# Designing a nanobody against a LemA domain protein

The binder, a nanobody, covers a mostly helical surface of a LemA domain protein, where acidic and basic side chains lie alongside a tyrosine and an isoleucine.

Target: MEGKEQLTRIVDLASEVRKVLVQESFFNHHPELRGVIENLASAVENLVELQQNKDENAEDRLRYVLAKMKIAHNAILQEKNAFPSH

Starting binder: EVQLLESGGGEVQPGGSLRLSCAASGFTFSDYMMSWYRQAPGKQREWVSIILFSDYTDYAESVKGRFTISRDNAKNTLYLQMSSLRAEDTAVYYCARPEGPFGRRPPRSFKLYWGQGTLVTVKP

Predicted structure:
């Protein structure tokens, strides 16, 4: 029961981080950082859903998470607006 | 009314090339990642390739360097260019889309929508 509440709070916090990225002008001046944080927050949210969902498309979800981590990793290494418009 | 229709399968000699297409309708194609899977007779479905927008692609090790995934968002079409084909590539190939759009909060279920498949046969 406590673990389930903790996972819910983790997802909610990650979602709030993404909301702040949209609202704060600081992140408009740092598009590469905004993209990194957005992808990391999304990765956390997906991992929580993966932890709570049994015997579904776990490998497919993990591939999605890996893609987001790779995009974030490349963005932090390159100082470019590496995130396409979505 | 999500619809995925694969085409382009057929018979080919070892070392040959083939291009598969997947026509998508019933959703905003550009908002979704897309994947190719395949299933050989008597075997489990296996992942082949994924494309996330235009910037990220990845491949199963068994096809890396031989297969190229791409998409044309204006035509709502996903592609798989296959080259250096081998007998073990013989399978029904399926295009797949995850449940839910690429949004801020991921869906609770990571379900995949499948097309009907297109048969690729690599002759011995």
């Amino acid at each position: 029961m406590e673990g389930k509440e903790q996972l819910t709070r983790i997802v909610d916090l990650a979602s709030e981080v993404r909301k702040v990225l949209v609202q704060e002008s600081f992140f408009n001046h740092h598009p590469e950082l905004r993209g990194v944080i957005e992808n990391l927050a999304s990765a956390v949210e997906n991992l929580v859903e993966l932890q709570q969902n049994k015997d579904e498309n776990a490998e497919d979800r993990l591939r999605y998470v890996l893609a987001k981590m790779k995009i974030a990793h490349n963005a932090i290494l390159q100082e470019k607006n590496a995130f396409p418009s979505h | 009314e999500v619809q995925l229709l694969e085409s382009g399968g057929g018979e080919v000699q070892p070392g040959g090339s083939l291009r598969l297409s997947c026509a998508a309708s019933g959703f905003t194609f550009s908002d979704y990642m897309m994947s190719w899977y395949r299933q050989a007779p008597g075997k489990q479905r296996e992942w082949v390739s994924i494309i996330l927008f235009s910037d990220y692609t990845d491949y199963a090790e068994s096809v890396k360097g031989r297969f190229t995934i791409s998409r044309d968002n204006a035509k709502n079409t996903l592609y798989l260019q296959m080259s250096s084909l081998r007998a073990e590539d013989t399978a029904v190939y399926y295009c797949a889309r995850p449940e839910g759009p690429f949004g801020r909060r991921p869906p609770r279920s990571f379900k995949l929508y499948w097309g009907q498949g297109t048969l690729v046969t690599v002759k011995p």

Every structure and outcome here is computed, and none is measured. Each mutant is made from and compared with the template, the best design so far. Numbering is sequential along each chain, with no antibody scheme, and residues are the binder's unless marked as the target's.

## Mutant 1

State whether M33→L/I50→E/R105→D is favourable or unfavourable for binding.

Result: Favourable, by prediction; this becomes the template. In CDR3, R105 meets target V11 and D12. In a shifted pose, D105 instead hydrogen-bonds to target S42 and N46, rests against target Y64 and pairs with target K68. L33 in CDR1 keeps its contact, while E50 in CDR2 only grazes the surface. The acid plausibly suits its polar neighbours, but its effect is not isolated.

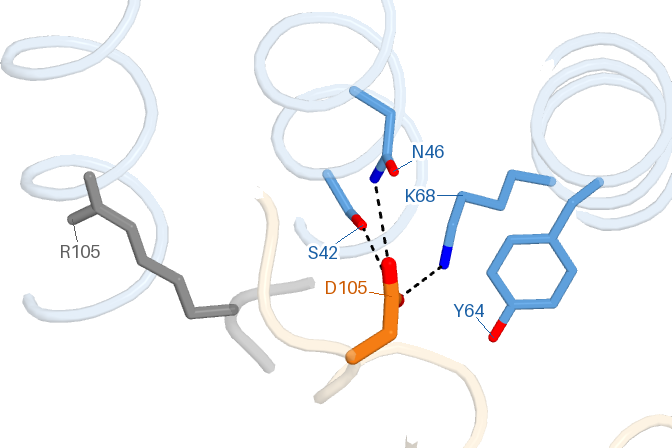
R105→D near target S42, N46, Y64 and K68 (blue), with the old side chain gray, the new one orange and the old binder laid onto the new pose. Each close-up shows one of several predicted models, with close polar atoms joined by dashes; the text goes by what most predictions agree on, which may be fewer bonds.

## Mutant 2

Weaker or stronger: the binder with Y56→T/D105→V/R108→T?

Result: Far weaker in the prediction, with no reliable placement. Valine cannot make D105's polar bonds, and threonine probably cannot replace the ring of CDR2's Y56 on target A67, K70 and I71.

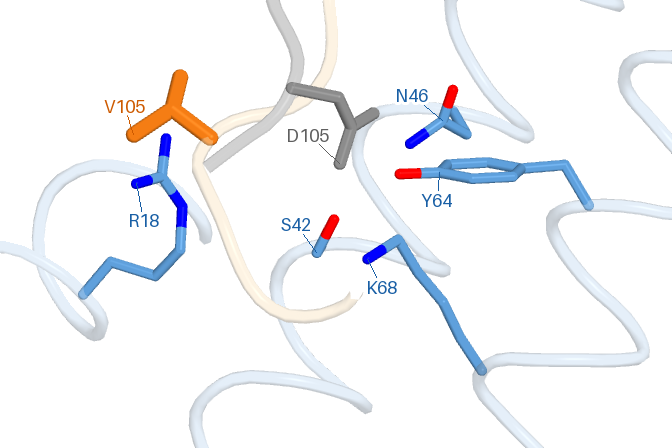
D105→V near target S42, N46, Y64 and K68.

## Mutant 3

Any binding penalty from G103→K/R108→K?

Result: None; a bonus is predicted, and both CDR3 changes are kept. R108 only skims target E49 and R61, whereas K108 makes backbone hydrogen bonds with target N53 and R61. Position 103 loses its backbone bond to target R18, but F102 gains one to target K68. The loop may be better seated overall.

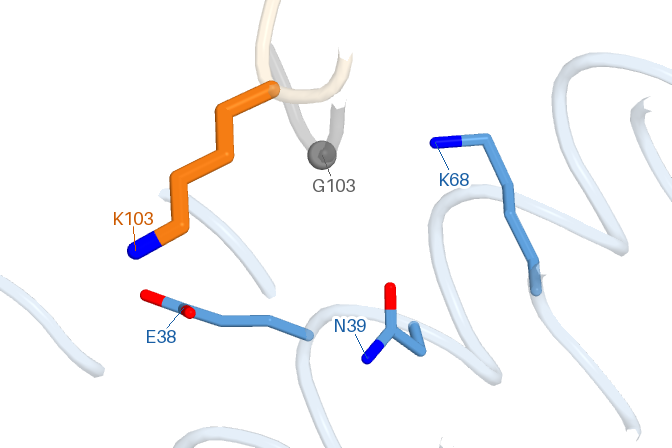
G103→K near target E38, N39 and K68.

## Mutant 4

Does R104→G weaken or strengthen binding to the target?

Result: It strengthens predicted binding and is carried forward. R104 has no lasting contact, and G104 merely brushes target R18. K108 gains a salt bridge with target E49, while framework Y37 loses its packing against target D60. Glycine may help indirectly, by freeing the loop or removing positive charge near target R18.

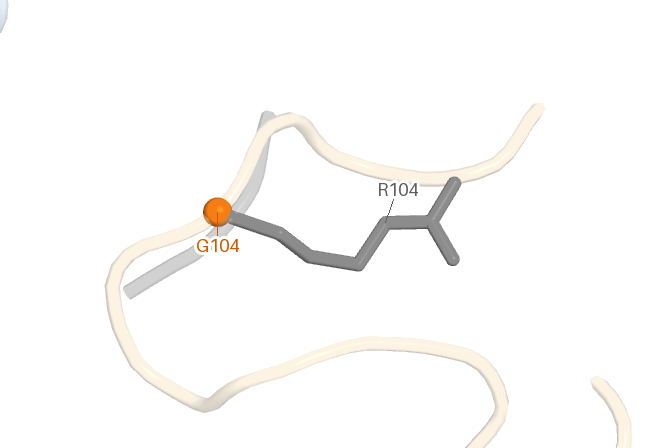
R104→G, with no target residue close enough to draw.

## Mutant 5

Does F102→D/S109→Y make this a weaker binder of the target?

Result: Yes, far weaker as modelled, and no dependable pose emerges. F102 lies against target Y64, K68 and I71, a largely nonpolar contact that aspartate probably cannot replace. Tyrosine also adds bulk where S109 grazes target D55 and R61.

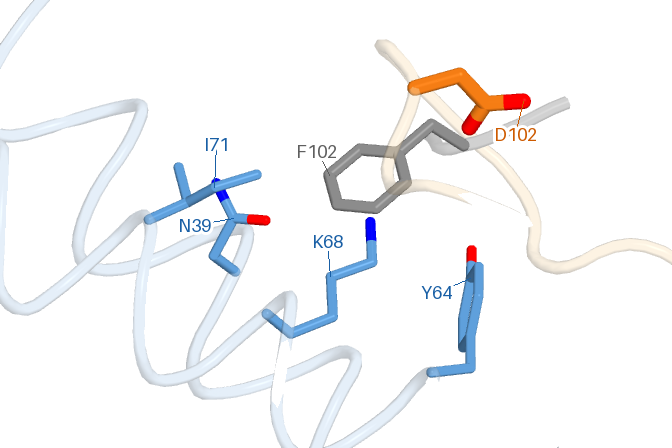
F102→D near target Y64, K68 and I71.

## Mutant 6

State whether Y56→W/P101→F is favourable or unfavourable for binding.

Result: Highly unfavourable, by prediction, with the pose left uncertain. Tryptophan may fit Y56's site on target A67, K70 and I71 poorly. P101 hardly meets target Y64, but may shape CDR3.

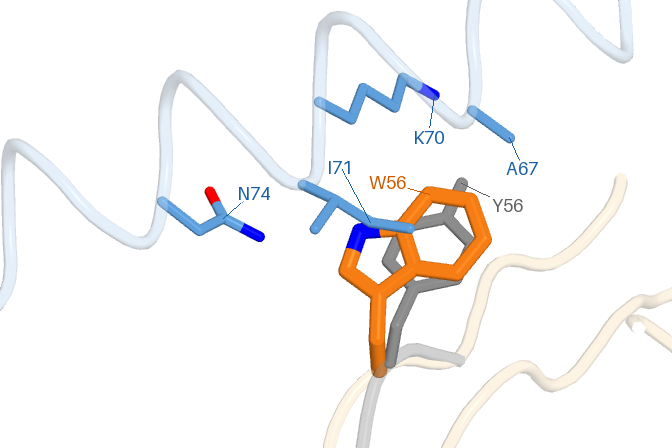
Y56→W near target A67, K70 and I71, with the mutant laid onto the template's pose.

## Mutant 7

Weaker or stronger: the binder with D58→W/G100→W/F110→S?

Result: Much weaker as computed, without a trustworthy pose. The changes remove the CDR2 acid that pairs with target K70 and the CDR3 ring that covers target D60, R61 and Y64. Either loss, or the bulk at 100, could be responsible.

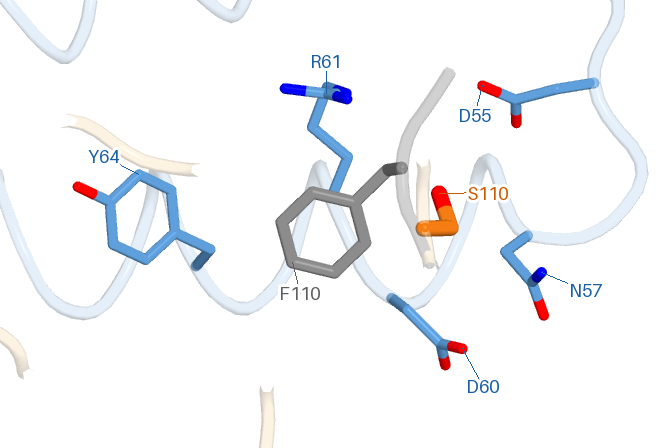
F110→S near target D60, R61 and Y64.

## Mutant 8

Any binding penalty from E50→Q/G100→W/P101→F?

Result: Yes, a large predicted penalty. Q50 and W100 turn glancing contacts into packing against target R63 and Y64, respectively. However, Y56 leaves target I71, L112 leaves target D60, and F110 loses a backbone bond to target D55. Bulk at 100 and 101 may displace useful contacts elsewhere.

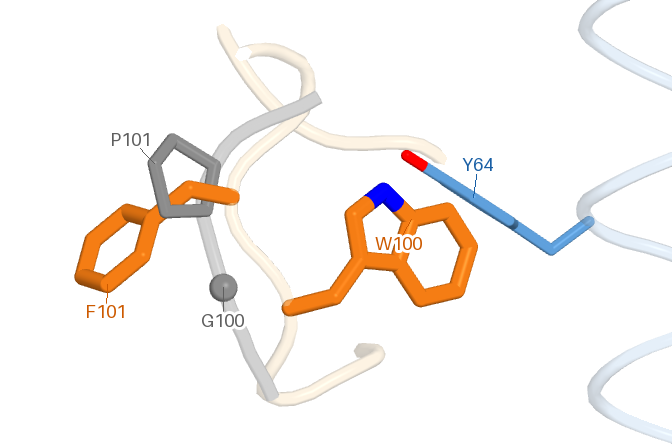
G100→W/P101→F near target Y64.

## Mutant 9

Does D58→N/S109→D/F110→N weaken or strengthen binding to the target?

Result: It greatly weakens modelled binding, and the binder docks differently. N58 touches target I71 instead of pairing with target K70, and D109 has no stable partner. N110 offers only a backbone bond to target R61 in place of F110's broad packing. As in mutant 7, the lost acid or ring probably matters.

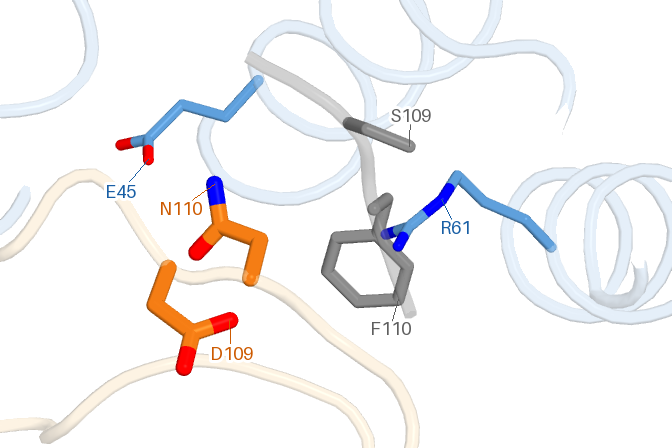
S109→D/F110→N near target E45 and R61, with the old binder laid onto the new pose.

## Mutant 10

Does G104→R/P106→V make this a weaker binder of the target?

Result: Yes, it is predicted to be weaker. P106 sits against target E45, N46 and E49; valine misses the last. In the current template, D105 pairs with target R18 and K19, and K103 has a backbone bond to target R18. These links all disappear, consistent with glycine at 104 helping its neighbours engage.

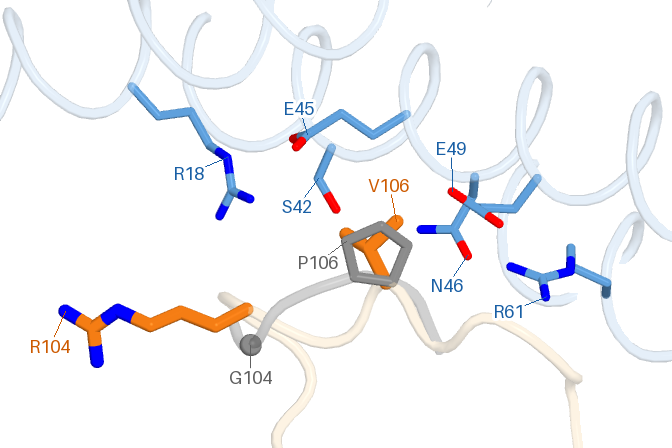
G104→R/P106→V near target R18, E45, N46 and E49.

## Mutant 11

State whether E50→A/F102→Y is favourable or unfavourable for binding.

Result: Neither; the prediction looks neutral, so the template stays. Y102 preserves the ring's contacts with target Y64, K68 and I71 and adds a hydrogen bond to target N39. A50 gives up only marginal contacts. Both changes seem tolerated, although opposing effects could cancel.

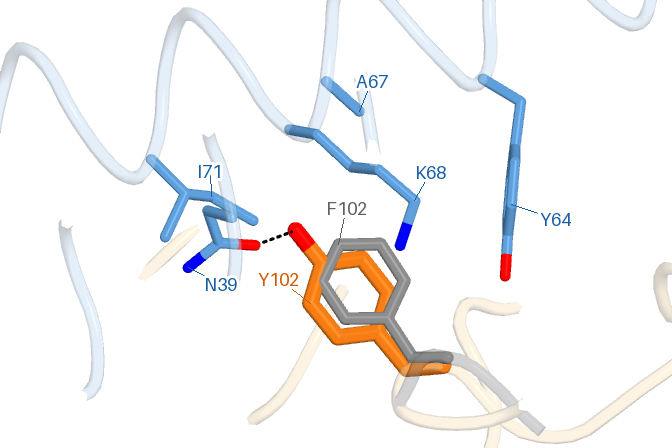
F102→Y near target N39, Y64, K68 and I71.

## Mutant 12

Weaker or stronger: the binder with L33→Y/D105→F?

Result: Far weaker as computed, with no reliable placement. Although D105 lies near the like charge of target E45, it bridges to target R18 and K19, which phenylalanine cannot do. Tyrosine might also crowd the spot where L33 skims target Y64 and A67.

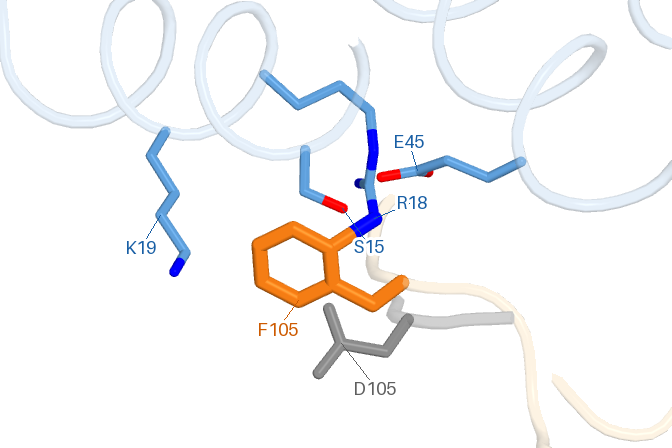
D105→F near target R18, K19 and E45.

## Mutant 13

Any binding penalty from Y56→F/P106→G/K108→T?

Result: Yes, a heavy one is predicted, in a different pose. F56 meets target K70 and N74 but leaves target A67 and I71. G106 abandons proline's site on target E45, N46 and E49, and T108 loses the salt bridge to target E49. CDR3 may lose both stiffness and anchoring.

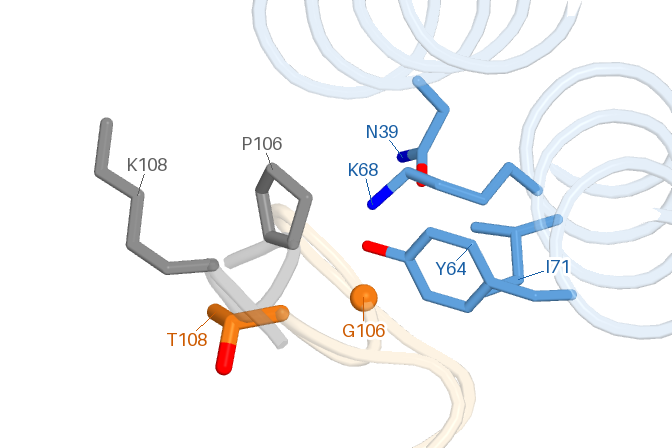
P106→G/K108→T near target N39, Y64, K68 and I71, with the old binder laid onto the new pose.

## Mutant 14

Does L33→T/G104→Q/P106→H weaken or strengthen binding to the target?

Result: It sharply weakens predicted binding, leaving the pose unresolved. L33 and G104 make only slight contact, while P106 rests on target E45, N46 and E49. Replacing both glycine and proline may distort this CDR3 turn.

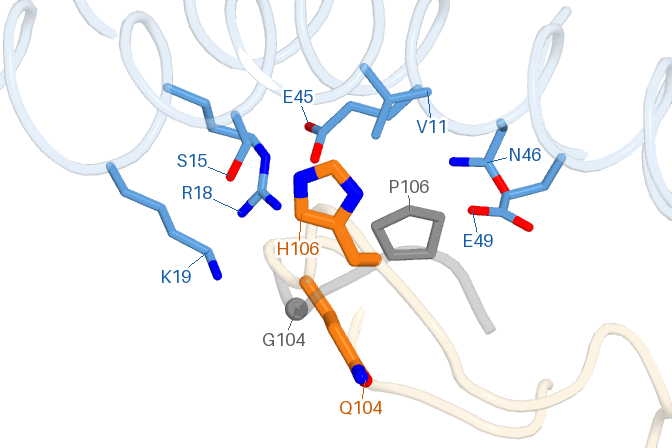
G104→Q/P106→H near target R18, E45, N46 and E49, with the mutant laid onto the template's pose.

## Mutant 15

Does F53→N/S54→E/G100→S make this a weaker binder of the target?

Result: No, a stronger one by prediction, and it becomes the template. CDR2 positions 53 and 54 have no lasting contact before or after, and position 100 still only brushes target Y64. Y37 regains its packing against target D60, while K108 loses a backbone bond to target R61. These contacts do not clearly explain the gain.

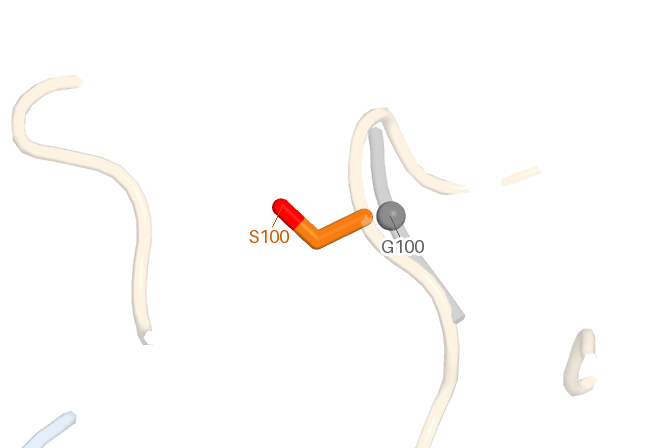
G100→S, with no target residue close enough to draw.

## Mutant 16

State whether Y56→W/K108→F is favourable or unfavourable for binding.

Result: Strongly unfavourable as modelled. W56 retains tyrosine's contacts with target A67, K70 and I71. F108 lies against target E49 but cannot form lysine's salt bridge with it. The lost charge is a plausible cause, though W56, also present in mutant 6, may contribute.

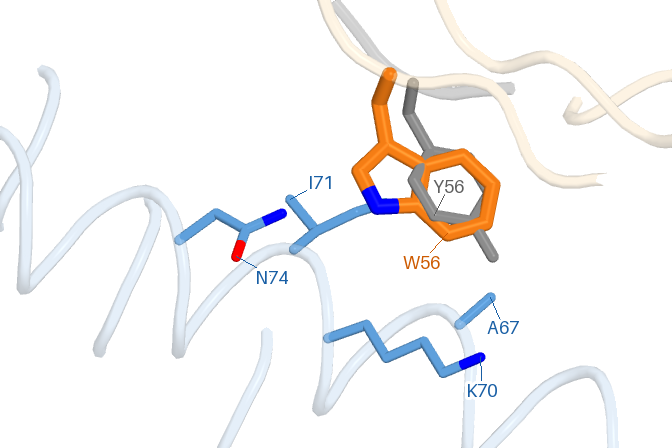
Y56→W near target A67, K70, I71 and N74.

## What this target wants

The best design is mutant 15, which accumulates the changes of mutants 1, 3, 4 and 15. Its interface is confidently modelled, and it is predicted to be far better than the starting binder.

Final binder: EVQLLESGGGEVQPGGSLRLSCAASGFTFSDYLMSWYRQAPGKQREWVSEILNEDYTDYAESVKGRFTISRDNAKNTLYLQMSSLRAEDTAVYYCARPESPFKGDPPKSFKLYWGQGTLVTVKP

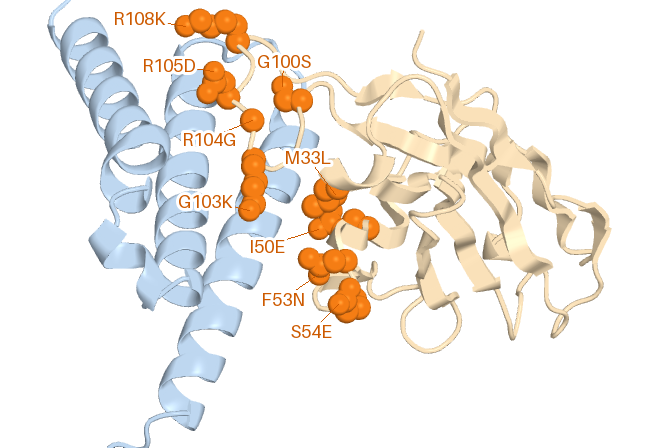
The final complex, with the target pale blue, the binder pale orange and side chains that differ from the start as orange spheres.

The predictions favour aromatic rings over the patch around target Y64 and I71: tyrosine at 56, phenylalanine or tyrosine at 102, and phenylalanine at 110. Around them they favour complementary charges, with D58 facing target K70, D105 facing target R18 and K19, and K108 facing target E49. Glycine at 104 and proline at 106 appear to suit the CDR3 turn. Y37, W47 and L112, never varied, cover target D60 and R63.

The predictions disfavour removing those rings or charges, placing tryptophan at 56, or adding large rings at 100 and 101. Only R104→G is tested alone, so the other preferences are inferred from combined changes.